The starting design is a 66-residue minibinder, two helices joined by a long loop, set against a bacterial DUF4154 domain-containing protein.

Target: MALLKAAFTVLTSALLLVQTPRASEYQVKAVFLFNFAQFVEWPAVAAPDPQMPVIIGILGEDPLGTFLDETVRGERLGLRPFEIRRYRELTDITACNILFISRSESERVAEILAALGKRPILTVSDGDDFAKRGGMIQFVNDKNRIRLRVNLEAAQAANVTISSKLLRVAEIVRTPRP

Starting design: MEKLIKEFMKKQGDFLLSLDDGEDENGDYKDYTKEEKEEAHEKLFKLIDEFIEKVAKEEAKEAAKQ

Computed backbone of the complex, before any changes:
Amino acid sequence: MALLKAAFTVLTSALLLVQTPRASEYQVKAVFLFNFAQFVEWPAVAAPDPQMPVIIGILGEDPLGTFLDETVRGERLGLRPFEIRRYRELTDITACNILFISRSESERVAEILAALGKRPILTVSDGDDFAKRGGMIQFVNDKNRIRLRVNLEAAQAANVTISSKLLRVAEIVRTPRP
Amino acid sequence: MEKLIKEFMKKQGDFLLSLDDGEDENGDYKDYTKEEKEEAHEKLFKLIDEFIEKVAKEEAKEAAKQ
């Protein structure tokens, strides 16, 4: 009797540990990255050719994997196809419209954002406090829900316009002043 | 799997497009209440939950084929 109860308890606990939905989390984030392109406007200098691809860059370890490639395959923003670029170094980033900064870069976020300066690149991350640190859009996991935090001041400073429709579902935050 | 992703992309995009313009009569950003934001987020989350459930079912089907 005790052995059966102990085995049942262990089996139940192991089953709960196996049911983490982490892959679907990044599938959802990949869809968000795609849809951000439809609700964000860049200045004309960021797309001087009307057929220049919409470039989604990933800096650091890539948690989105093939989900992002599958998401954008065959899609266009107007005449612009989508292109995914995976960067190892900041200096590799030449043309980019949306930059996803991986959690692997958490300790370098301030350096990365400073190096990007006011270039009209939508910066996105799911790293802690990214939006308050001067990133433009942060994914926040809140009780198994994905919420958005937007640093509107940072976006405006880079001449990146975020649609009020997207802001409707986002919390607007500011970088704390010293 | 691609079919499920494309369906969700459309549903999410259409939902966001359906939201009221967030500008006042002067073109300035509208200050949404906490309740307005939470209501919109609840609707968006229902779409996300539906997608996650469909993905889980599709993955179970693929595993059963091996």
């Amino acid at each position: 009797m005790a052995l059966l109860k102990a085995a049942f308890t262990v089996l139940t606990s192991a089953l709960l540990l196996v049911q983490t939905p982490r892959a679907s989390e990044y599938q959802v984030k990949a869809v968000f990255l795609f849809n951000f392109a439809q609700f964000v406007e860049w200045p004309a200098v960021a797309a001087p050719d009307p057929q220049m691809p919409v470039i989604i860059g990933i800096l650091g370890e890539d948690p989105l994997g093939t989900f992002l490639d599958e998401t954008v395959r065959g899609e266009r923003l107007g005449l612009r196809p989508f292109e995914i670029r995976r960067y190892r170094e900041l200096t590799d980033i030449t043309a980019c419209n949306i930059l996803f900064i991986s959690r692997s870069e958490s300790e370098r976020v301030a350096e990365i954002l400073a190096a990007l300066g006011k270039r009209p690149i939508l910066t996105v991350s799911d790293g802690d406090d990214f939006a308050k640190r001067g990133g433009m859009i942060q994914f926040v996991n809140d009780k198994n829900r994905i919420r958005l935090r937007v640093n509107l001041e940072a976006a405006q400073a880079a001449n990146v316009t975020i649609s009020s429709k997207l802001l409707r579902v986002a919390e607007i935050v500011r970088t704390p002043r010293p | 799997m691609e079919k499920l992703i494309k369906e969700f992309m459309k549903k999410q995009g259409d939902f966001l497009l359906s939201l009221d313009d967030g500008e006042d009569e002067n073109g300035d950003y509208k200050d949404y209440t906490k309740e307005e934001k939470e209501e919109a987020h609840e609707k968006l989350f229902k779409l996300i939950d539906e997608f996650i459930e469909k993905v889980a079912k599709e993955e179970a089907k693929e595993a059963a084929k091996q």

All structures and effects on binding here are a prediction model's estimates, not measurements.

Target residues are labelled as such; all others are the binder's. Helix 1 lies across target Val31, Phe32, Phe34 and Phe39. The loop follows target Ser164 to Arg168, and helix 2 passes target Arg145 and Arg147 on its way to target Val28. Each step mutates the best design so far, and only improvements carry forward.

## Step 1: D21E, L44F, F51Q

Asp21 forms a salt bridge with target Lys165, Leu44 rests on target Phe32 and Val169, and Phe51 on target Gln27 and Val28. Assuming the binder acquires these mutations, the complex is predicted to be about as stable as before. Glu21 and Phe44 keep the same partners, while Gln51 only grazes target Val28. The changes may be tolerated or may offset one another.

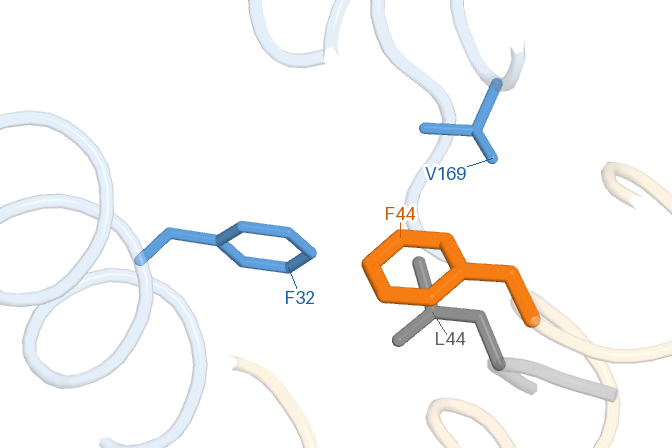
L44F beside target Phe32 and Val169, with the old side chain gray, the new one orange and target residues blue. Each close-up shows one of several predicted models, with close polar atoms joined by dashes; the text counts only contacts that most of the models share.

## Step 2: M9A

Met9 touches target Val31, Phe34, Thr71 and Glu75. The binder is modified through M9A, and its predicted affinity rises, so the mutation is kept. Ala9 gives up target Thr71 and Glu75 but retains the hydrophobic contacts and a backbone hydrogen bond to target Asn35. A small side chain probably lets helix 1 settle better, and Glu2 and Ile5 now reach target Glu70.

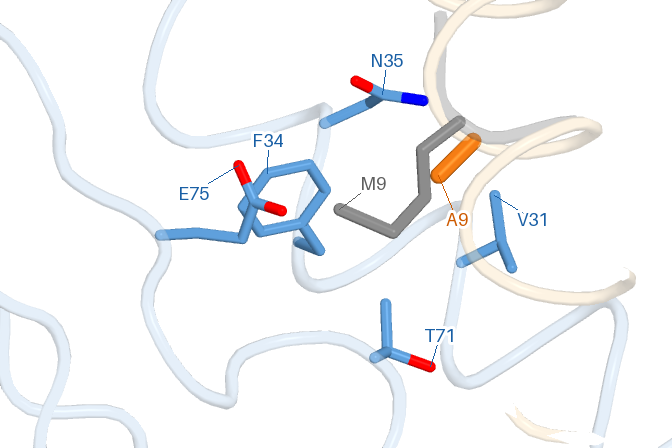
M9A with target Val31, Phe34, Asn35, Thr71 and Glu75.

## Step 3: E23L, K37M, H41T, F45D

Glu23 touches target Ser164, and Lys37 hydrogen-bonds to the backbone of target Ala170. His41 bonds to target Arg147, while Phe45 leans on target Arg145 and Arg147. Evaluated together, the mutations help predicted binding, and all are kept.

Leu23 stays on target Ser164, Met37 lies along target Arg168 to Glu171, and Thr41 meets target Val169. Asp45 forms salt bridges with target Arg145 and Arg147. Matching that positive patch and extending the packing plausibly both help, though neither effect is isolated.

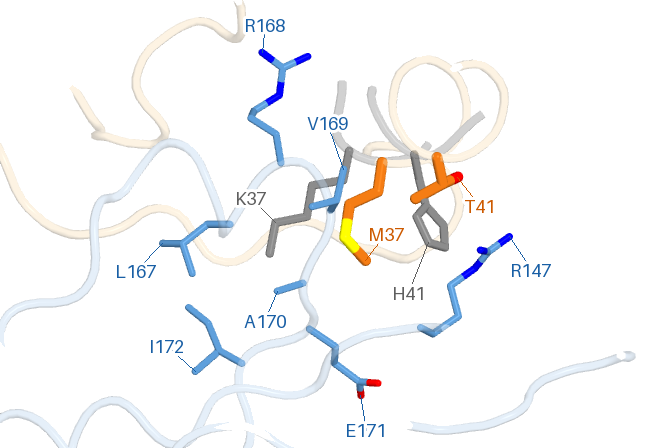
K37M and H41T with target Arg147 and Leu167 to Ile172.

## Step 4: M1K, A9L, L17Y

Met1 is peripheral, Ala9 sits on target Val31 and Phe34, and Leu17 on target Gln38 and Phe39. With these mutations, the complex is expected to be far less stable. Leu9 reaches target Thr71 and Glu75, as methionine did, and Tyr17 loses target Gln38. Renewed bulk at position 9 may be responsible, but the other mutations could contribute.

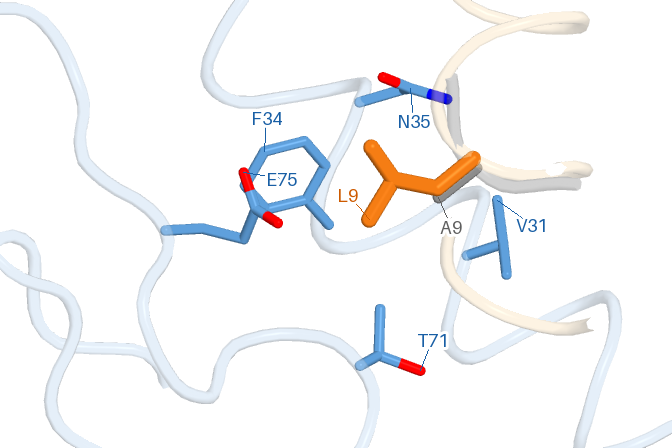
A9L with target Val31, Phe34, Asn35, Thr71 and Glu75.

## Step 5: E2R, L16E, L23Y

Glu2 pairs with target Arg73, Leu16 contacts target Phe39 and Leu166, and Leu23 touches target Ser164. So modified, the binder falls in computed affinity. Tyr23 keeps its partner, but Arg2 puts like charges together, and Glu16 loses target Leu166. Repulsion and an acid in a hydrophobic patch are both likely costs.

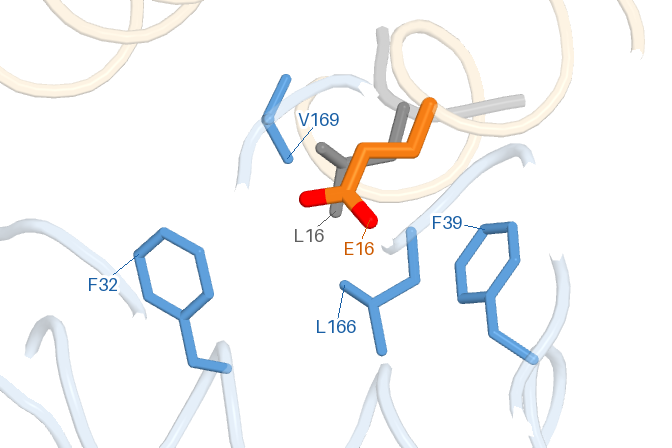
L16E with target Phe32, Phe39, Leu166 and Val169.

## Step 6: L16N, L17T, D31Q

Both leucines lie against target Phe39, and Asp31 against target Ile172. This combination hurts modelled binding. Asn16 loses target Leu166, Thr17 retains only its backbone bond to target Lys165, and Gln31 makes little contact. Small polar residues probably cover this surface less well than leucines.

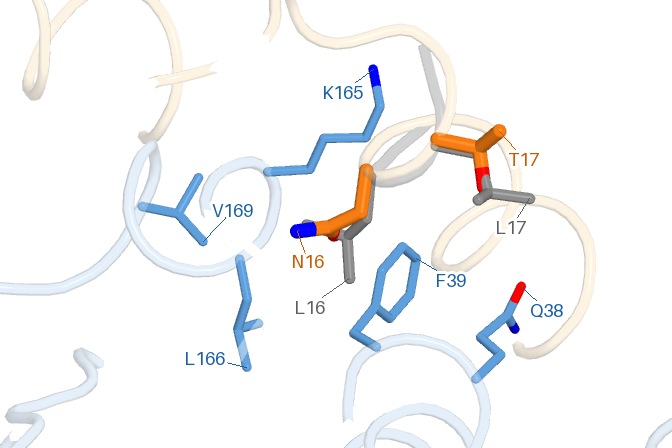
L16N and L17T with target Gln38, Phe39, Lys165 and Leu166.

## Step 7: F8Y, D31S, D45E, V55A

Phe8 covers target Val28 and Val31, and Asp45 bridges target Arg145 and Arg147. Asp31 touches target Ile172, and Val55 target Gln27. Given these mutations, the predicted complex is less stable. Tyr8 loses target Val28, Ser31 and Ala55 largely disengage, and Glu45 makes neither salt bridge. The acid's length appears to matter, though its share of the loss is unknown.

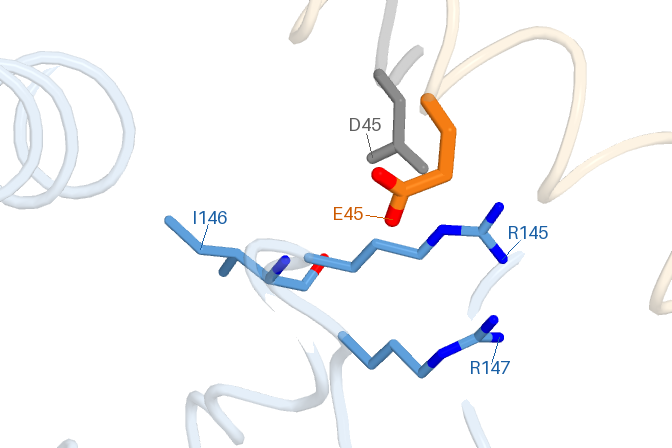
D45E with target Arg145, Ile146 and Arg147.

## Step 8: L16D, L17Y, F51K

Leu16 and Leu17 share target Phe39, while Phe51 covers target Gln27 and Val28. After these changes, predicted affinity falls sharply. The binder cannot be placed reliably, so no new contacts can be read. Adding charges at two hydrophobic contact sites is a plausible cause.

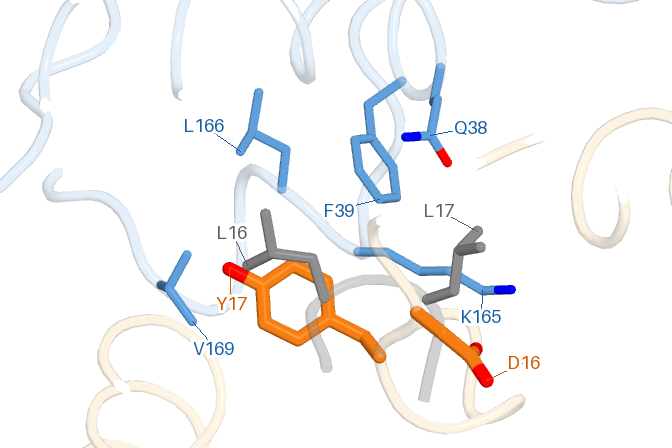
L17Y and L16D with target Gln38, Phe39, Lys165 and Leu166.

## Step 9: L16E, A40E, D49E, V55T

Leu16 contacts target Phe39 and Leu166, and Ala40 skims target Arg168. Asp49 pairs with target Arg145, and Val55 touches target Gln27. The set hurts computed binding badly. Glu40 reaches target Arg168, but Glu16 again loses target Leu166, Glu49 loses the salt bridge, and Thr55 loosens. A polar residue at position 16 is again a suspect.

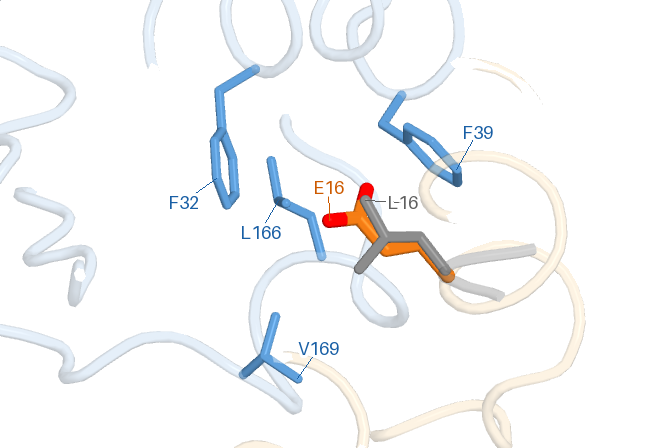
L16E with target Phe32, Phe39, Leu166 and Val169.

## Step 10: Q12D

Gln12 rests on target Val31 and Phe32 and hydrogen-bonds to target Asn35. Assuming the binder acquires Q12D, predicted stability is about unchanged. Asp12 makes the same contacts, suggesting that either polar residue serves. Gln12 stays.

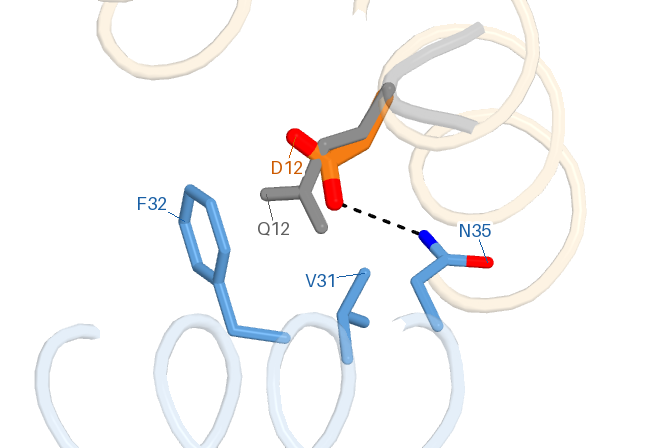
Q12D with target Val31, Phe32 and Asn35.

## Step 11: D21I, K30M, F51M, I52E

Asp21 and Lys30 make only glancing contacts, Phe51 covers target Gln27 and Val28, and Ile52 touches target Ser24. With the binder modified this way, expected affinity falls. Glu52 gains a hydrogen bond to target Ser24, but Met51 loses target Val28, and Leu19 loses its backbone bond to target Lys165. Those losses may outweigh the gain.

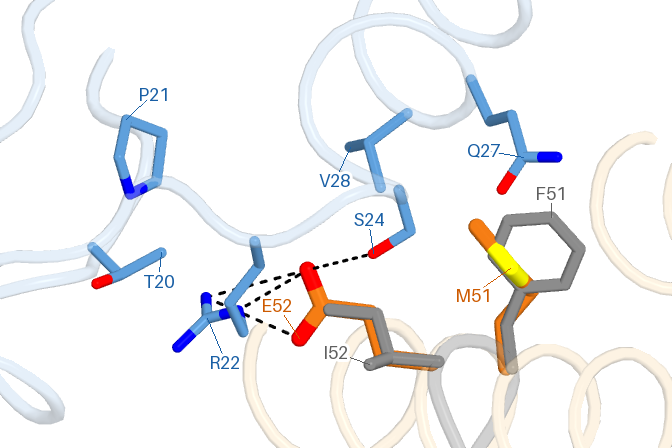
I52E and F51M near target Ser24, Gln27 and Val28.

## Step 12: D20A, E38R, I52Y

Asp20 brushes target Lys165 and Arg168, Glu38 has no lasting partner on the target, and Ile52 touches target Ser24. These mutations help predicted binding and are kept. Tyr52 spans target Ser24 and Val28, so its ring may add useful packing. Ala20 and Arg38 hardly engage the target but could act indirectly: Asp21 regains its salt bridge to target Lys165, and Tyr32 gains a hydrogen bond to target Arg168.

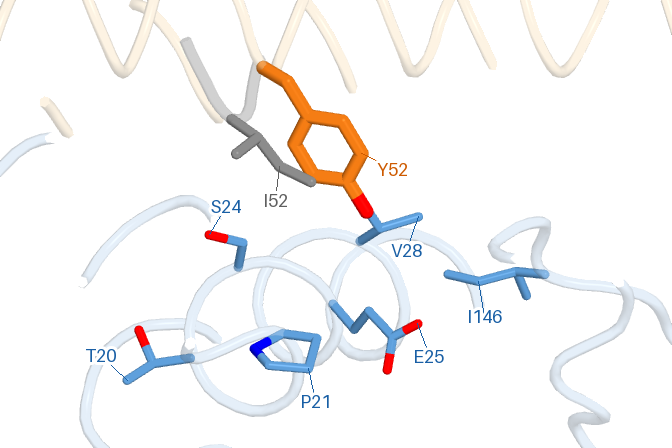
I52Y near target Ser24, Glu25 and Val28.

## Step 13: L19W, K30L, Y32D

Leu19 bonds through its backbone to target Lys165, Lys30 grazes target Leu167 and Ile172, and Tyr32 lies on target Leu167 and Arg168. With these substitutions, the modelled complex is far less stable. Trp19 still touches target Arg168 but loses the backbone bond, while Leu30 and Asp32 hold no contact. The loop's fit is probably disrupted.

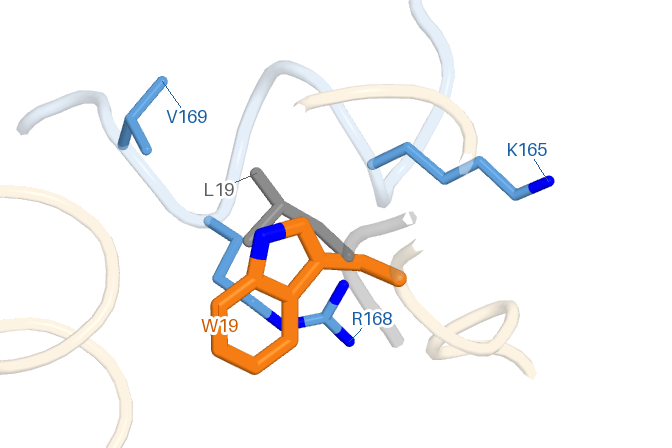
L19W with target Lys165, Arg168 and Val169.

## Step 14: M1K, F8M, L23V, L44V

Met1 brushes target Gln27, and Phe8 covers target Val28 and Val31. Leu23 meets target Ser164, and Leu44 target Phe32 and Val169. Through these mutations, predicted affinity drops steeply. Lys1 disengages, Met8 loses target Val28, and both valines scarcely reach their partners. The smaller side chains likely leave gaps.

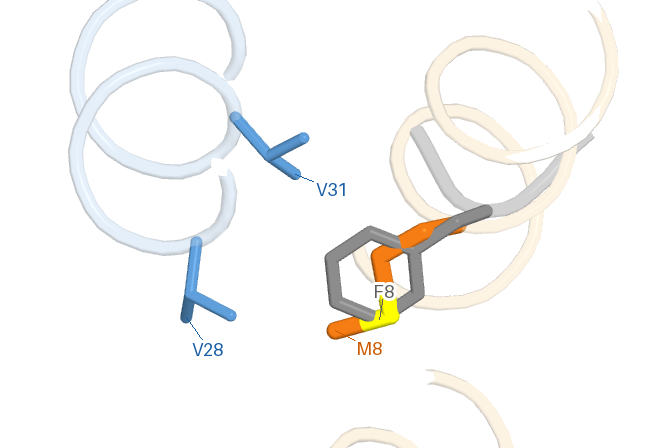
F8M with target Val28 and Val31.

## Step 15: G13A

Gly13 lightly contacts target Asn35, Gln38 and Phe39. G13A neither helps nor hurts computed binding appreciably. Alanine's contacts are just as light, so the methyl group seems to add little. Gly13 stays.

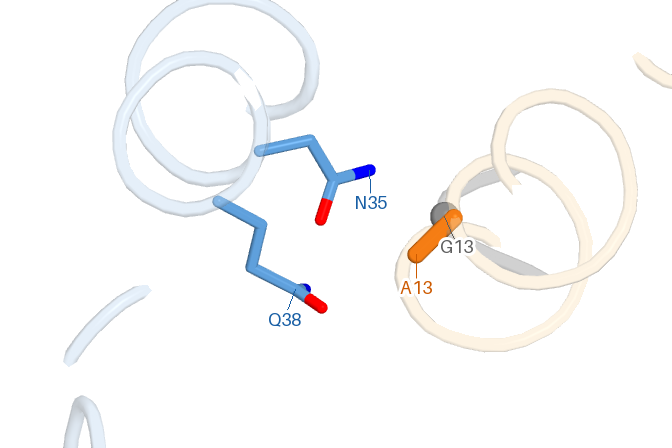
G13A with target Asn35 and Gln38.

## Step 16: Q12W, G13H, G22K, M37W

Gln12 bonds to target Asn35, with Gly13 nearby. Gly22 bonds backbone to backbone with target Ser164, and Met37 follows target Arg168 to Glu171. If the binder takes these mutations, the complex is predicted to be less stable. Trp12 and His13 reach target Phe39, and Trp37 target Arg147, but both of those hydrogen bonds vanish, as do position 37's contacts with target Arg168 and Glu171. Added bulk apparently does not compensate.

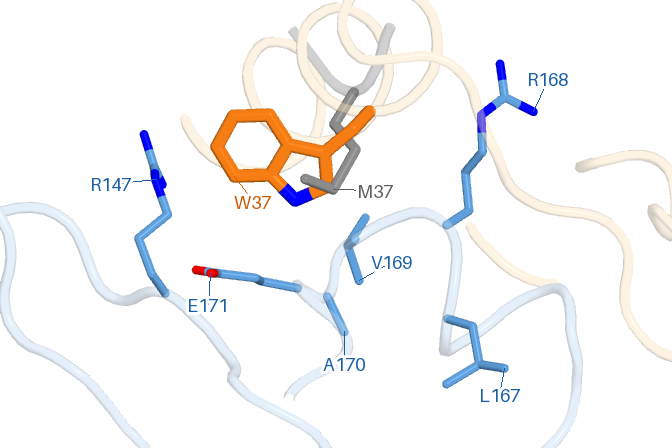
M37W with target Arg147 and Leu167 to Glu171.

## Step 17: Y32E

Tyr32 rests against target Leu167 and Arg168, hydrogen-bonding to the latter. The binder is modified through Y32E alone, and its predicted affinity falls. Glu32 finds no stable partner, like Asp32 earlier. The ring's packing and hydrogen bond seem to be worth more than a charge opposite to the arginine's.

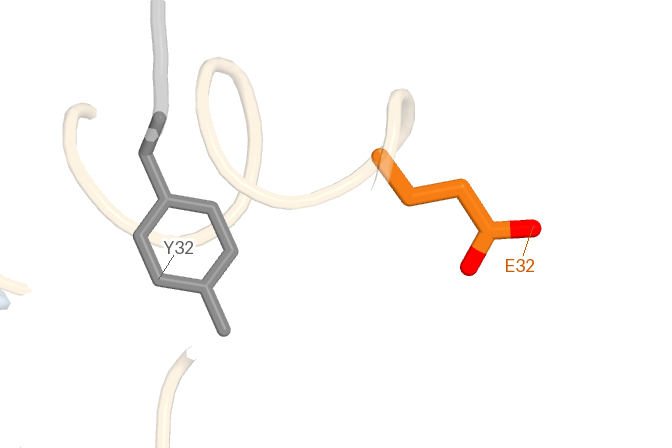
Y32E, with the old binder laid onto the new pose.

## What this target wants

The best design overall comes from step 12 and carries M9A, D20A, E23L, K37M, E38R, H41T, F45D and I52Y. It is predicted to bind far better than the start, with a confidently modelled interface.

Final design: MEKLIKEFAKKQGDFLLSLADGLDENGDYKDYTKEEMREATEKLDKLIDEFYEKVAKEEAKEAAKQ

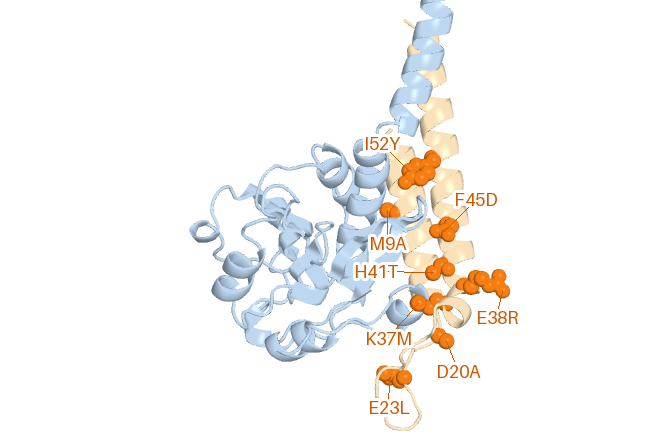
The final complex, target pale blue and binder pale orange, with side chains that differ from the start as orange spheres.

On helix 1, the predictions favor a small alanine at position 9, phenylalanine at 8, and leucines at 16 and 17 against target Phe39. An acid suits position 2 beside target Arg73, and glutamine or aspartate suits 12. In the loop, they favor Tyr32 and the backbone hydrogen bonds of Leu19 and Gly22. On helix 2, they favor hydrophobic Met37 and Leu44, aspartates at 45 and 49 facing the target's arginine patch, and aromatic rings at 51 and 52 over target Val28.

The preferences at positions 9 and 32 have the support of single mutations; most others are inferred from combinations. With that caution, the predictions argue against bulk at 9, polar residues at 16 and 17, acids at 32, and smaller side chains at 8 and 44.